# Antibody substitutions at a helix and loop of a zinc-ribbon protein

The antibody Fv studied here covers a helix and an adjoining loop of a zinc ribbon domain-containing protein from Phascolarctobacterium. The helix presents charged side chains beside a hydrophobic patch, and the loop carries lysines and a proline. All structures and binding changes are computed, and none is measured experimentally.

Target sequence: MYCRYCGQQLPDDSAFCSKCGKKVQHDGNIAAEPVKQAAPPAEKVEHCRLELVEIDSPWSLFGNTRNKFQAVTDDGQVIYQSEKFKVSGFSYDGPEEVSKKYRDLVEKAVLTLAVDGWKKLPGCRRRWFELDFERKIKD

Starting Fv: VH: EVQLQESGPGLVKPGGSLSLSCAASGFTVYDYSMSWVRQTPERGLEWVAYIRRGSDVTYAPSTVKGRFTVSRDNAKNTLYLQMNSLTSEDTAVYYCAAEEPGLYNLFTYWGQGTLVTVSS VL: DIQMTQSPASLSASVGDRVTITCRASENIDDELAWYQQKPGKSPKLLVYNADNLYEGVPSRFSGSGSGTDFSLTISSLQPEDFATYYCQHAFNPPYTFGSGTKLEIK

Predicted complex (target, then binder):
Amino acid sequence: MYCRYCGQQLPDDSAFCSKCGKKVQHDGNIAAEPVKQAAPPAEKVEHCRLELVEIDSPWSLFGNTRNKFQAVTDDGQVIYQSEKFKVSGFSYDGPEEVSKKYRDLVEKAVLTLAVDGWKKLPGCRRRWFELDFERKIKD
Amino acid sequence: EVQLQESGPGLVKPGGSLSLSCAASGFTVYDYSMSWVRQTPERGLEWVAYIRRGSDVTYAPSTVKGRFTVSRDNAKNTLYLQMNSLTSEDTAVYYCAAEEPGLYNLFTYWGQGTLVTVSS
Amino acid sequence: DIQMTQSPASLSASVGDRVTITCRASENIDDELAWYQQKPGKSPKLLVYNADNLYEGVPSRFSGSGSGTDFSLTISSLQPEDFATYYCQHAFNPPYTFGSGTKLEIK
């Protein structure tokens, strides 16, 4: 089987991806509760995700868009925003990881979130920059 | 040729302060993410300060947060570490380090290290 | 903070031997692990990054492997200049922490 987050080939009985650490979904049902495992400990955590947000799509023959990275909590609060940047309409899957420009922006986001106590979780959702984070809620 | 040179050794009493400097040549400190890493025989290597290239974003681990501050002077091409409220646990060899562009969160260039001793 | 556990702490070997040292992370760090070599009186030198990528100028007898939590560094045929202390370091979440080191000594 394959990890749906990073594409790593895994043994068919894997519970977690050995590369990205994301939980493997054996039936693929999104409605299936990941919580069928043991109840969370008394410790409370909050989550955010890094995402690419298109700001606008200026009229252009090349389809270039203006974008930013932002981190958004589960309840929709934006807690981080990068500077704005252009993404070429010729980019197959958006910002490429090999680009120093885009990689630098993502690493800056990770560091800034870490200063505020956020820990990056292993792996990514679909694209290399679609990262998940968690932070312990202070009692 | 890339070179990093830390300031000479320092001796300071507990509770005191010390500022380390690291002169860089062969590259511009603003364009490189820079770190301070310290070493003792008992605790090994410990990352203690970081300043991100092209910005003023910094990080310090909880062991030194609030006591250690990293900064740079681009005109002098020099990295600094301000250390306050020092204890004997801060006695170590301190290295200045730089992250090669394209490699992330790594220490590709190192200075020779400078000894900081915190003792009565 | 992510804890990095190296083993063995020390190892004696002869020139020409094949040596493997290991590093375990306390949590999944993907493949974001580096290896460094340090000789007495010198600063560390990067050998391997991203678990298995050899840094420029490092001899091909060095190789790294692993992902998730378990990683290793292998020297396929020891040379006299390889007797040193080796450290792993994760690059996953700040603070970036190091293993305690493996001292490789000549037998």

Numbering is sequential along each chain. Antibody residues are marked HC (heavy chain) or LC (light chain), and unmarked residues belong to the target. Each mutant is built on and compared with the parent, the best design up to that point.

## CDR-H2 and the light-chain loops

The first mutant is HC R52F + LC N93D. HC Arg52 forms a salt bridge and a backbone hydrogen bond with Asp104 and rests against Lys108 and Leu111. LC Asn93 contacts Lys119 and Lys120, hydrogen bonding to the latter's backbone. The pair is computed to be strongly unfavorable. No reliable pose emerges, so the cost cannot be traced to either substitution.

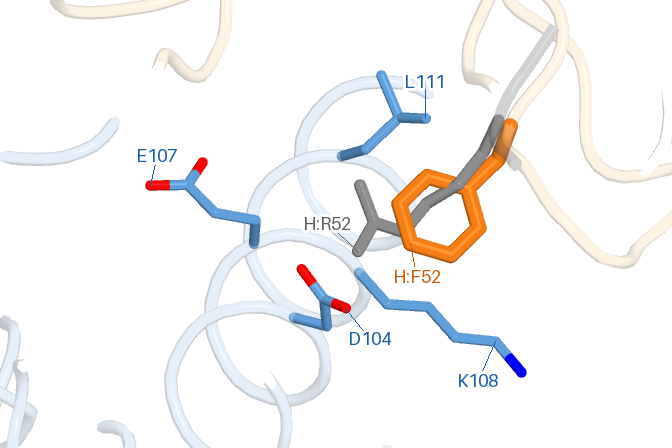
HC R52F is overlaid on the parent pose near Asp104, Glu107, Lys108 and Leu111, with the old side chain gray, the new one orange and target residues blue. In every panel, a dashed line is a polar contact in that particular model; the text goes by what most predictions agree on, which may be fewer bonds.

LC F92L + LC N93H changes that same asparagine and its neighbor, a phenylalanine lying across Lys120, Leu121 and Pro122. This mutant is predicted to bind much worse. Its placement is uncertain, although leucine may be too small to cover the loop as the ring does.

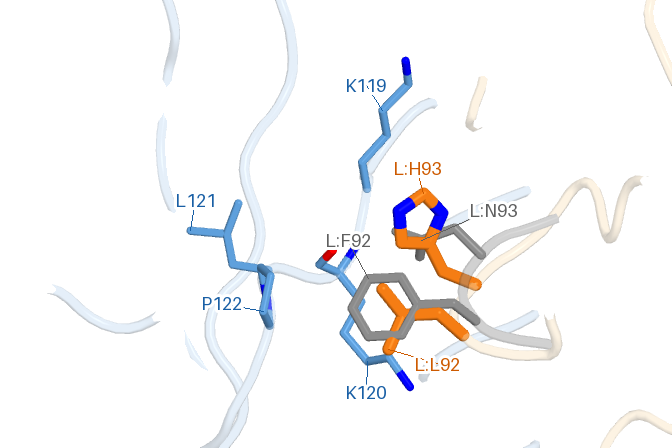
LC F92L + LC N93H is overlaid on the parent pose beside Lys119, Lys120, Leu121 and Pro122.

LC N28D + LC D30Q alters two residues that touch Pro122, of which LC Asp30 also hydrogen bonds to the Gly123 backbone. The mutant underperforms in silico. The pose shifts and neither new residue keeps a stable contact, suggesting a looser hold on this end of the loop.

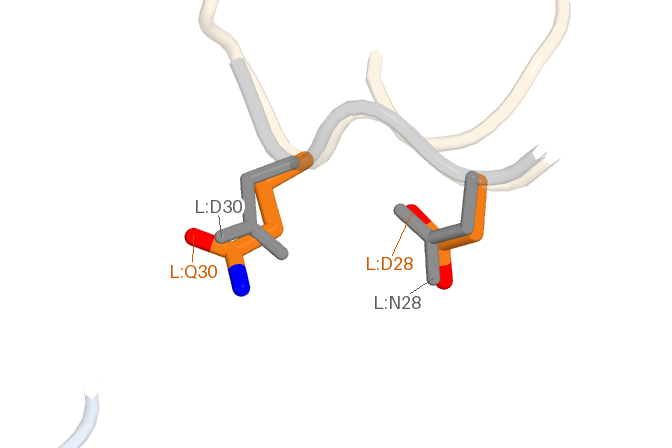
LC N28D + LC D30Q is shown with the parent laid onto the new pose and no target residue close enough to draw.

## The helix face and Pro122

HC V57Y + HC Y59F replaces two residues that lean on Leu111. Predicted binding is essentially unchanged. In a shifted pose, HC Tyr57 retains Leu111 and hydrogen bonds to the backbone of Leu111 and Thr112, while HC Phe59 moves to Val115. Contacts also appear with Lys100, Asp104 and Arg125, but the contacts do not explain why no net gain follows. The parent is retained.

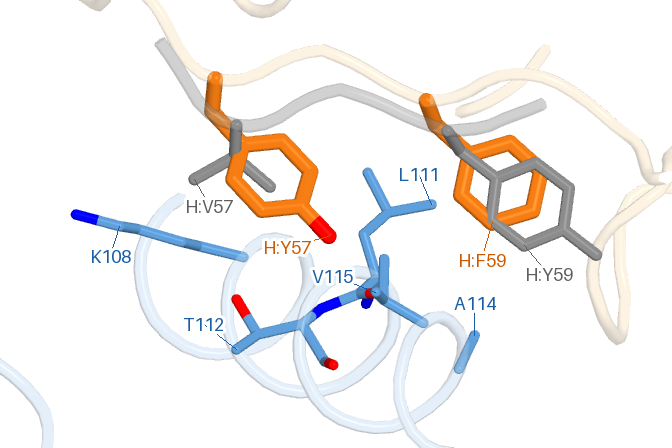
HC V57Y + HC Y59F is shown with Lys108, Leu111, Thr112, Ala114 and Val115.

HC R52H + HC Y104F + LC D30E + LC F92L spans both surfaces. The original residues supply, respectively, a salt bridge to Asp104, packing on Arg103 and Glu107, the Gly123 hydrogen bond, and cover for Lys120 through Pro122. The combination is computed to be highly unfavorable. The binder shifts, leaving HC His52 on only Glu107 and Lys108, LC Leu92 on only Lys120, and HC Glu99 near the like-charged Glu107. These changes probably outweigh a new salt bridge from LC Glu30 to Arg125 and the added contact of HC Phe104 with Asp104.

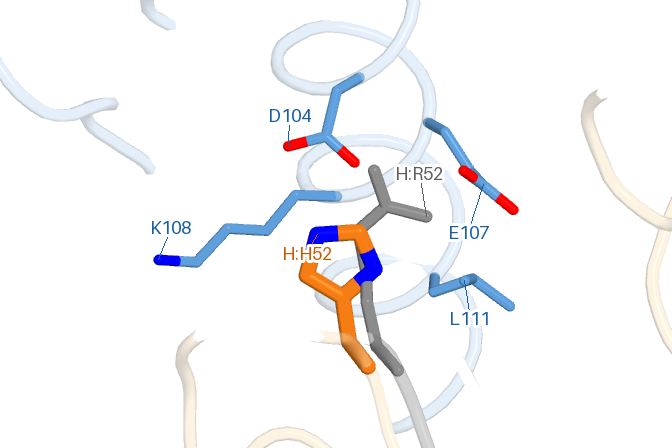
HC R52H is shown among Asp104, Glu107, Lys108 and Leu111.

HC Y50D + LC D30E changes a tyrosine resting on Leu111 and the aspartate at Pro122 and Gly123. Much worse binding is predicted, and the model finds no dependable pose. A carboxylate beside hydrophobic Leu111 is a plausible cause, though it is not tested alone.

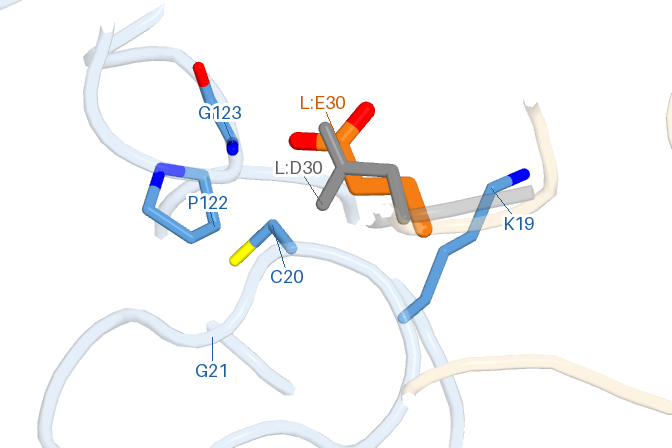
LC D30E is overlaid on the parent pose near Lys19, Cys20, Gly21, Pro122 and Gly123.

HC R52W + LC N28Q replaces the arginine paired with Asp104 and an asparagine touching Pro122. The mutant outperforms the parent in silico and succeeds it. HC Trp52 gives up the salt bridge but lies across Asp104, Glu107, Lys108 and Leu111, while LC Gln28 stays on Pro122. As the pose adjusts, HC Tyr104 hydrogen bonds to Asp104 and the LC Phe92 backbone to Lys120. The broad indole may cover the helix better than the smaller rings tried here, although each came with other substitutions.

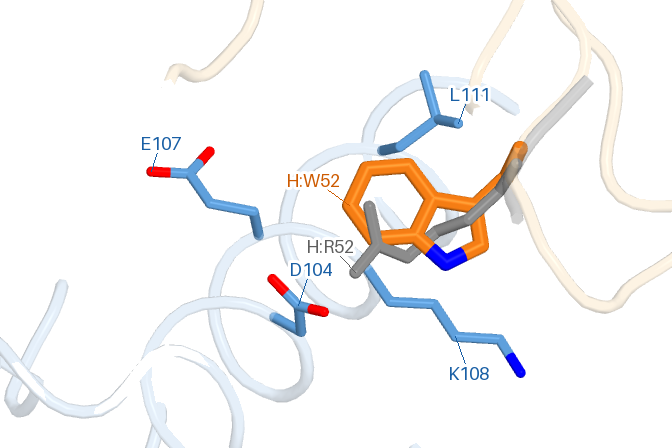
HC R52W is shown against Asp104, Glu107, Lys108 and Leu111.

## CDR-H3 and the edges of the site

HC Y104D + LC N93E puts acids in place of the tyrosine on Arg103, Asp104 and Glu107 and the asparagine bonded to the Lys120 backbone. Both together are computed to be strongly unfavorable. Without a trustworthy pose the cause is uncertain, but an aspartate facing Asp104 and Glu107 would be expected to meet repulsion.

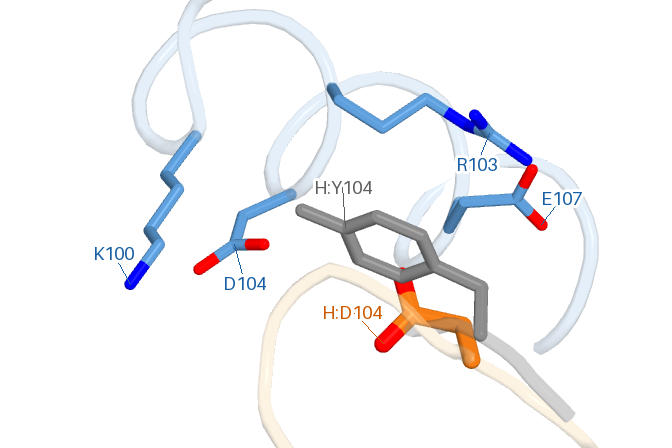
HC Y104D is overlaid on the parent pose with Lys100, Arg103, Asp104 and Glu107.

HC V57L + LC D30E lengthens two side chains, which in this parent touch only Leu111 and Pro122, respectively. This mutant is predicted to bind better and becomes the parent. HC Leu57 reaches Lys108 and Thr112 as well as Leu111. LC Glu30 keeps Pro122, restores the Gly123 hydrogen bond and forms a salt bridge with Arg125. Added reach probably helps, and the earlier losses involving LC D30E may stem from the accompanying substitutions.

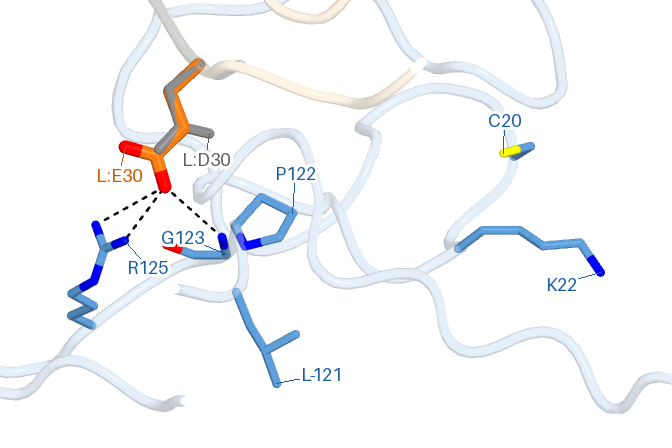
LC D30E is shown with Cys20, Lys22, Leu121, Pro122, Gly123 and Arg125.

## Leu111 and the basic loop

HC L57D + HC Y59N + LC E30N + LC E32D alters the leucine just introduced, a tyrosine now covering Leu111, Ala114 and Val115, and the glutamates paired with Arg125 and Lys120. In silico, it underperforms by a wide margin. HC Asp57 gains a salt bridge to Lys108, but HC Asn59 only grazes the hydrophobic patch. LC Asn30 loses Arg125, and LC Asp32 scarcely reaches Lys120. One new ion pair apparently cannot offset two lost ones and the reduced packing.

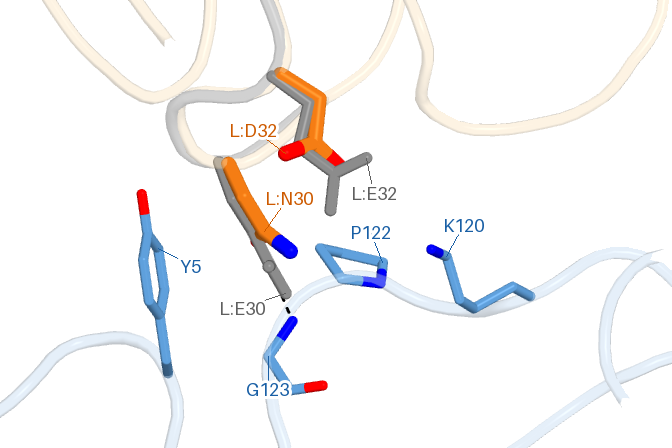
LC E30N + LC E32D is shown near Tyr5, Lys120, Pro122 and Gly123, with the parent laid onto the new pose.

HC Y50S + LC F92L removes one ring from Leu111 and another from Lys120 through Pro122. The model predicts far worse binding. HC Ser50 makes no lasting contact, and LC Leu92 touches only Lys120. The pose also moves, separating HC Leu57 from Lys108 and LC Glu32 from Lys120. The smaller side chains probably leave both surfaces poorly supported.

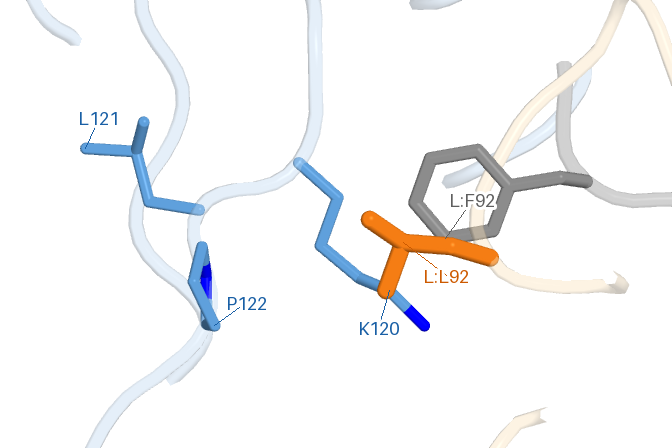
LC F92L is shown beside Lys120, Leu121 and Pro122.

## Asp104, Lys120 and the helix

The next mutant is HC R53K + LC Q28N + LC N53I + LC N93T. HC Arg53 pairs with Asp104, LC Gln28 touches Pro122, LC Asn53 has no persistent contact, and LC Asn93 meets Lys119 and Lys120. The set is computed to be favorable, and all four substitutions carry forward. HC Lys53 and LC Asn28 preserve the earlier contacts, and LC Ile53 stays off the target. LC Thr93 keeps the Lys120 hydrogen bond but leaves Lys119, which now pairs with LC Glu27. That salt bridge may contribute, but no single substitution can be credited.

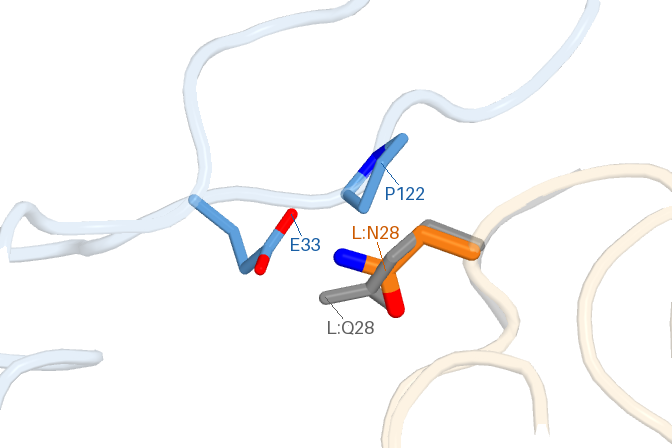
LC Q28N is shown near Glu33 and Pro122, with the parent laid onto the new pose.

HC Y59Q + LC E32P replaces the tyrosine on Leu111, Ala114 and Val115 and a glutamate that has no stable contact in this parent. The mutant underperforms severely in silico. Neither new residue engages the target, and the shifted pose breaks the links from LC Glu30 to Arg125 and LC Thr93 to Lys120. Lost aromatic packing, a CDR-L1 distorted by proline, or both could be responsible.

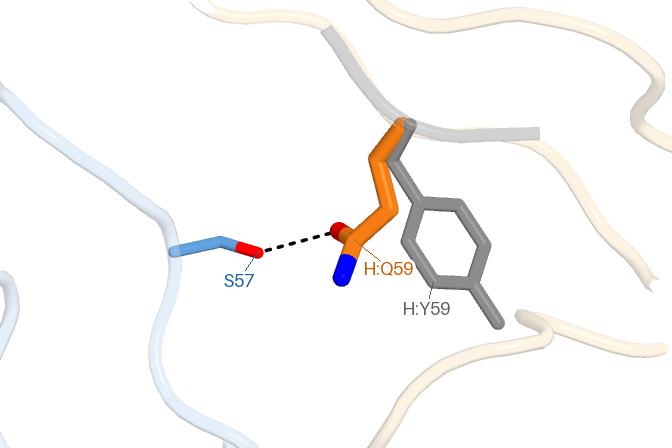
HC Y59Q is shown near target Ser57, with the parent laid onto the new pose.

HC Y59A + HC Y104R exchanges the tyrosines on the hydrophobic patch and on Arg103, Asp104 and Glu107. It is predicted to bind much worse. HC Ala59 just brushes Val115, while HC Arg104 touches Glu107, loses the Asp104 hydrogen bond and approaches the positive Lys120. HC Lys53 also nears Lys100, and HC Glu99 nears Glu107. Reduced packing and these like-charge encounters probably outweigh a new hydrogen bond from the HC Gly102 backbone to Arg103.

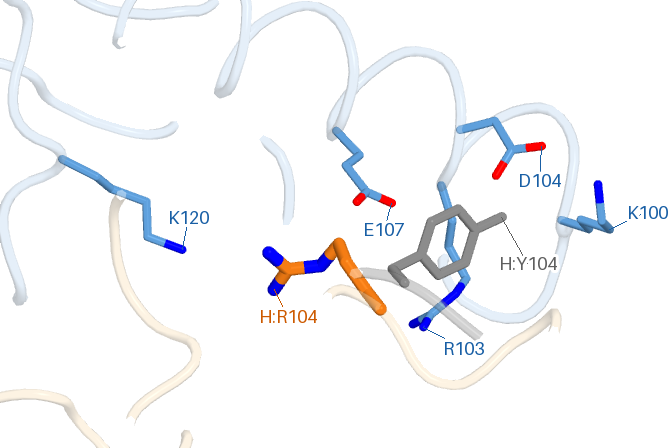
HC Y104R is shown with Lys100, Arg103, Asp104, Glu107 and Lys120.

## The complete interface

The best design carries HC R52W + HC R53K + HC V57L + LC D30E + LC N53I + LC N93T, with LC position 28 back to asparagine. It is predicted to bind far better than the starting Fv, and its interface is modelled with confidence.

Final Fv: VH: EVQLQESGPGLVKPGGSLSLSCAASGFTVYDYSMSWVRQTPERGLEWVAYIWKGSDLTYAPSTVKGRFTVSRDNAKNTLYLQMNSLTSEDTAVYYCAAEEPGLYNLFTYWGQGTLVTVSS VL: DIQMTQSPASLSASVGDRVTITCRASENIEDELAWYQQKPGKSPKLLVYNADILYEGVPSRFSGSGSGTDFSLTISSLQPEDFATYYCQHAFTPPYTFGSGTKLEIK

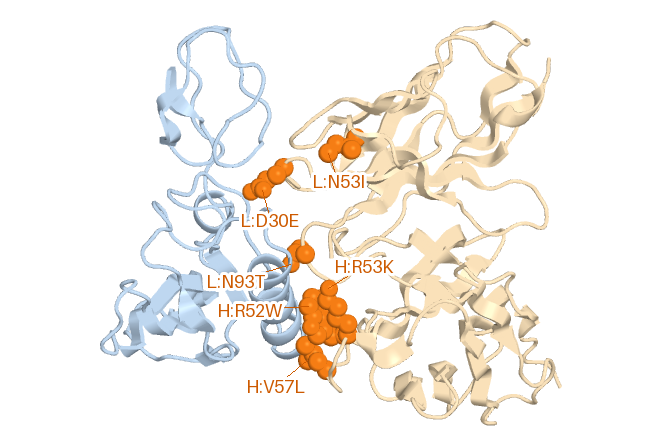
The final complex shows the target in pale blue, the binder in pale orange and side chains that differ from the start as orange spheres.

On the helix, the predictions favor large aromatic and hydrophobic side chains around Leu111: HC Tyr50, HC Trp52, HC Leu57 and HC Tyr59, with phenylalanine apparently tolerated at the last position. Asp104 and Glu107 are served by a positive charge at HC 53 and hydrogen bonds from HC Tyr104 and HC Asn105.

On the loop, they favor LC Phe92 across Lys120 through Pro122, and a small neutral residue at LC 93 that hydrogen bonds to the Lys120 backbone. Glutamates at LC 27 and LC 30 reach Lys119 and Arg125.

Because substitutions are tested in groups, individual preferences remain inferences. The predictions argue against small polar residues around Leu111, leucine at LC 92, acids or histidine at LC 93, and either charge at HC 104, where the target presents both acidic and basic neighbors.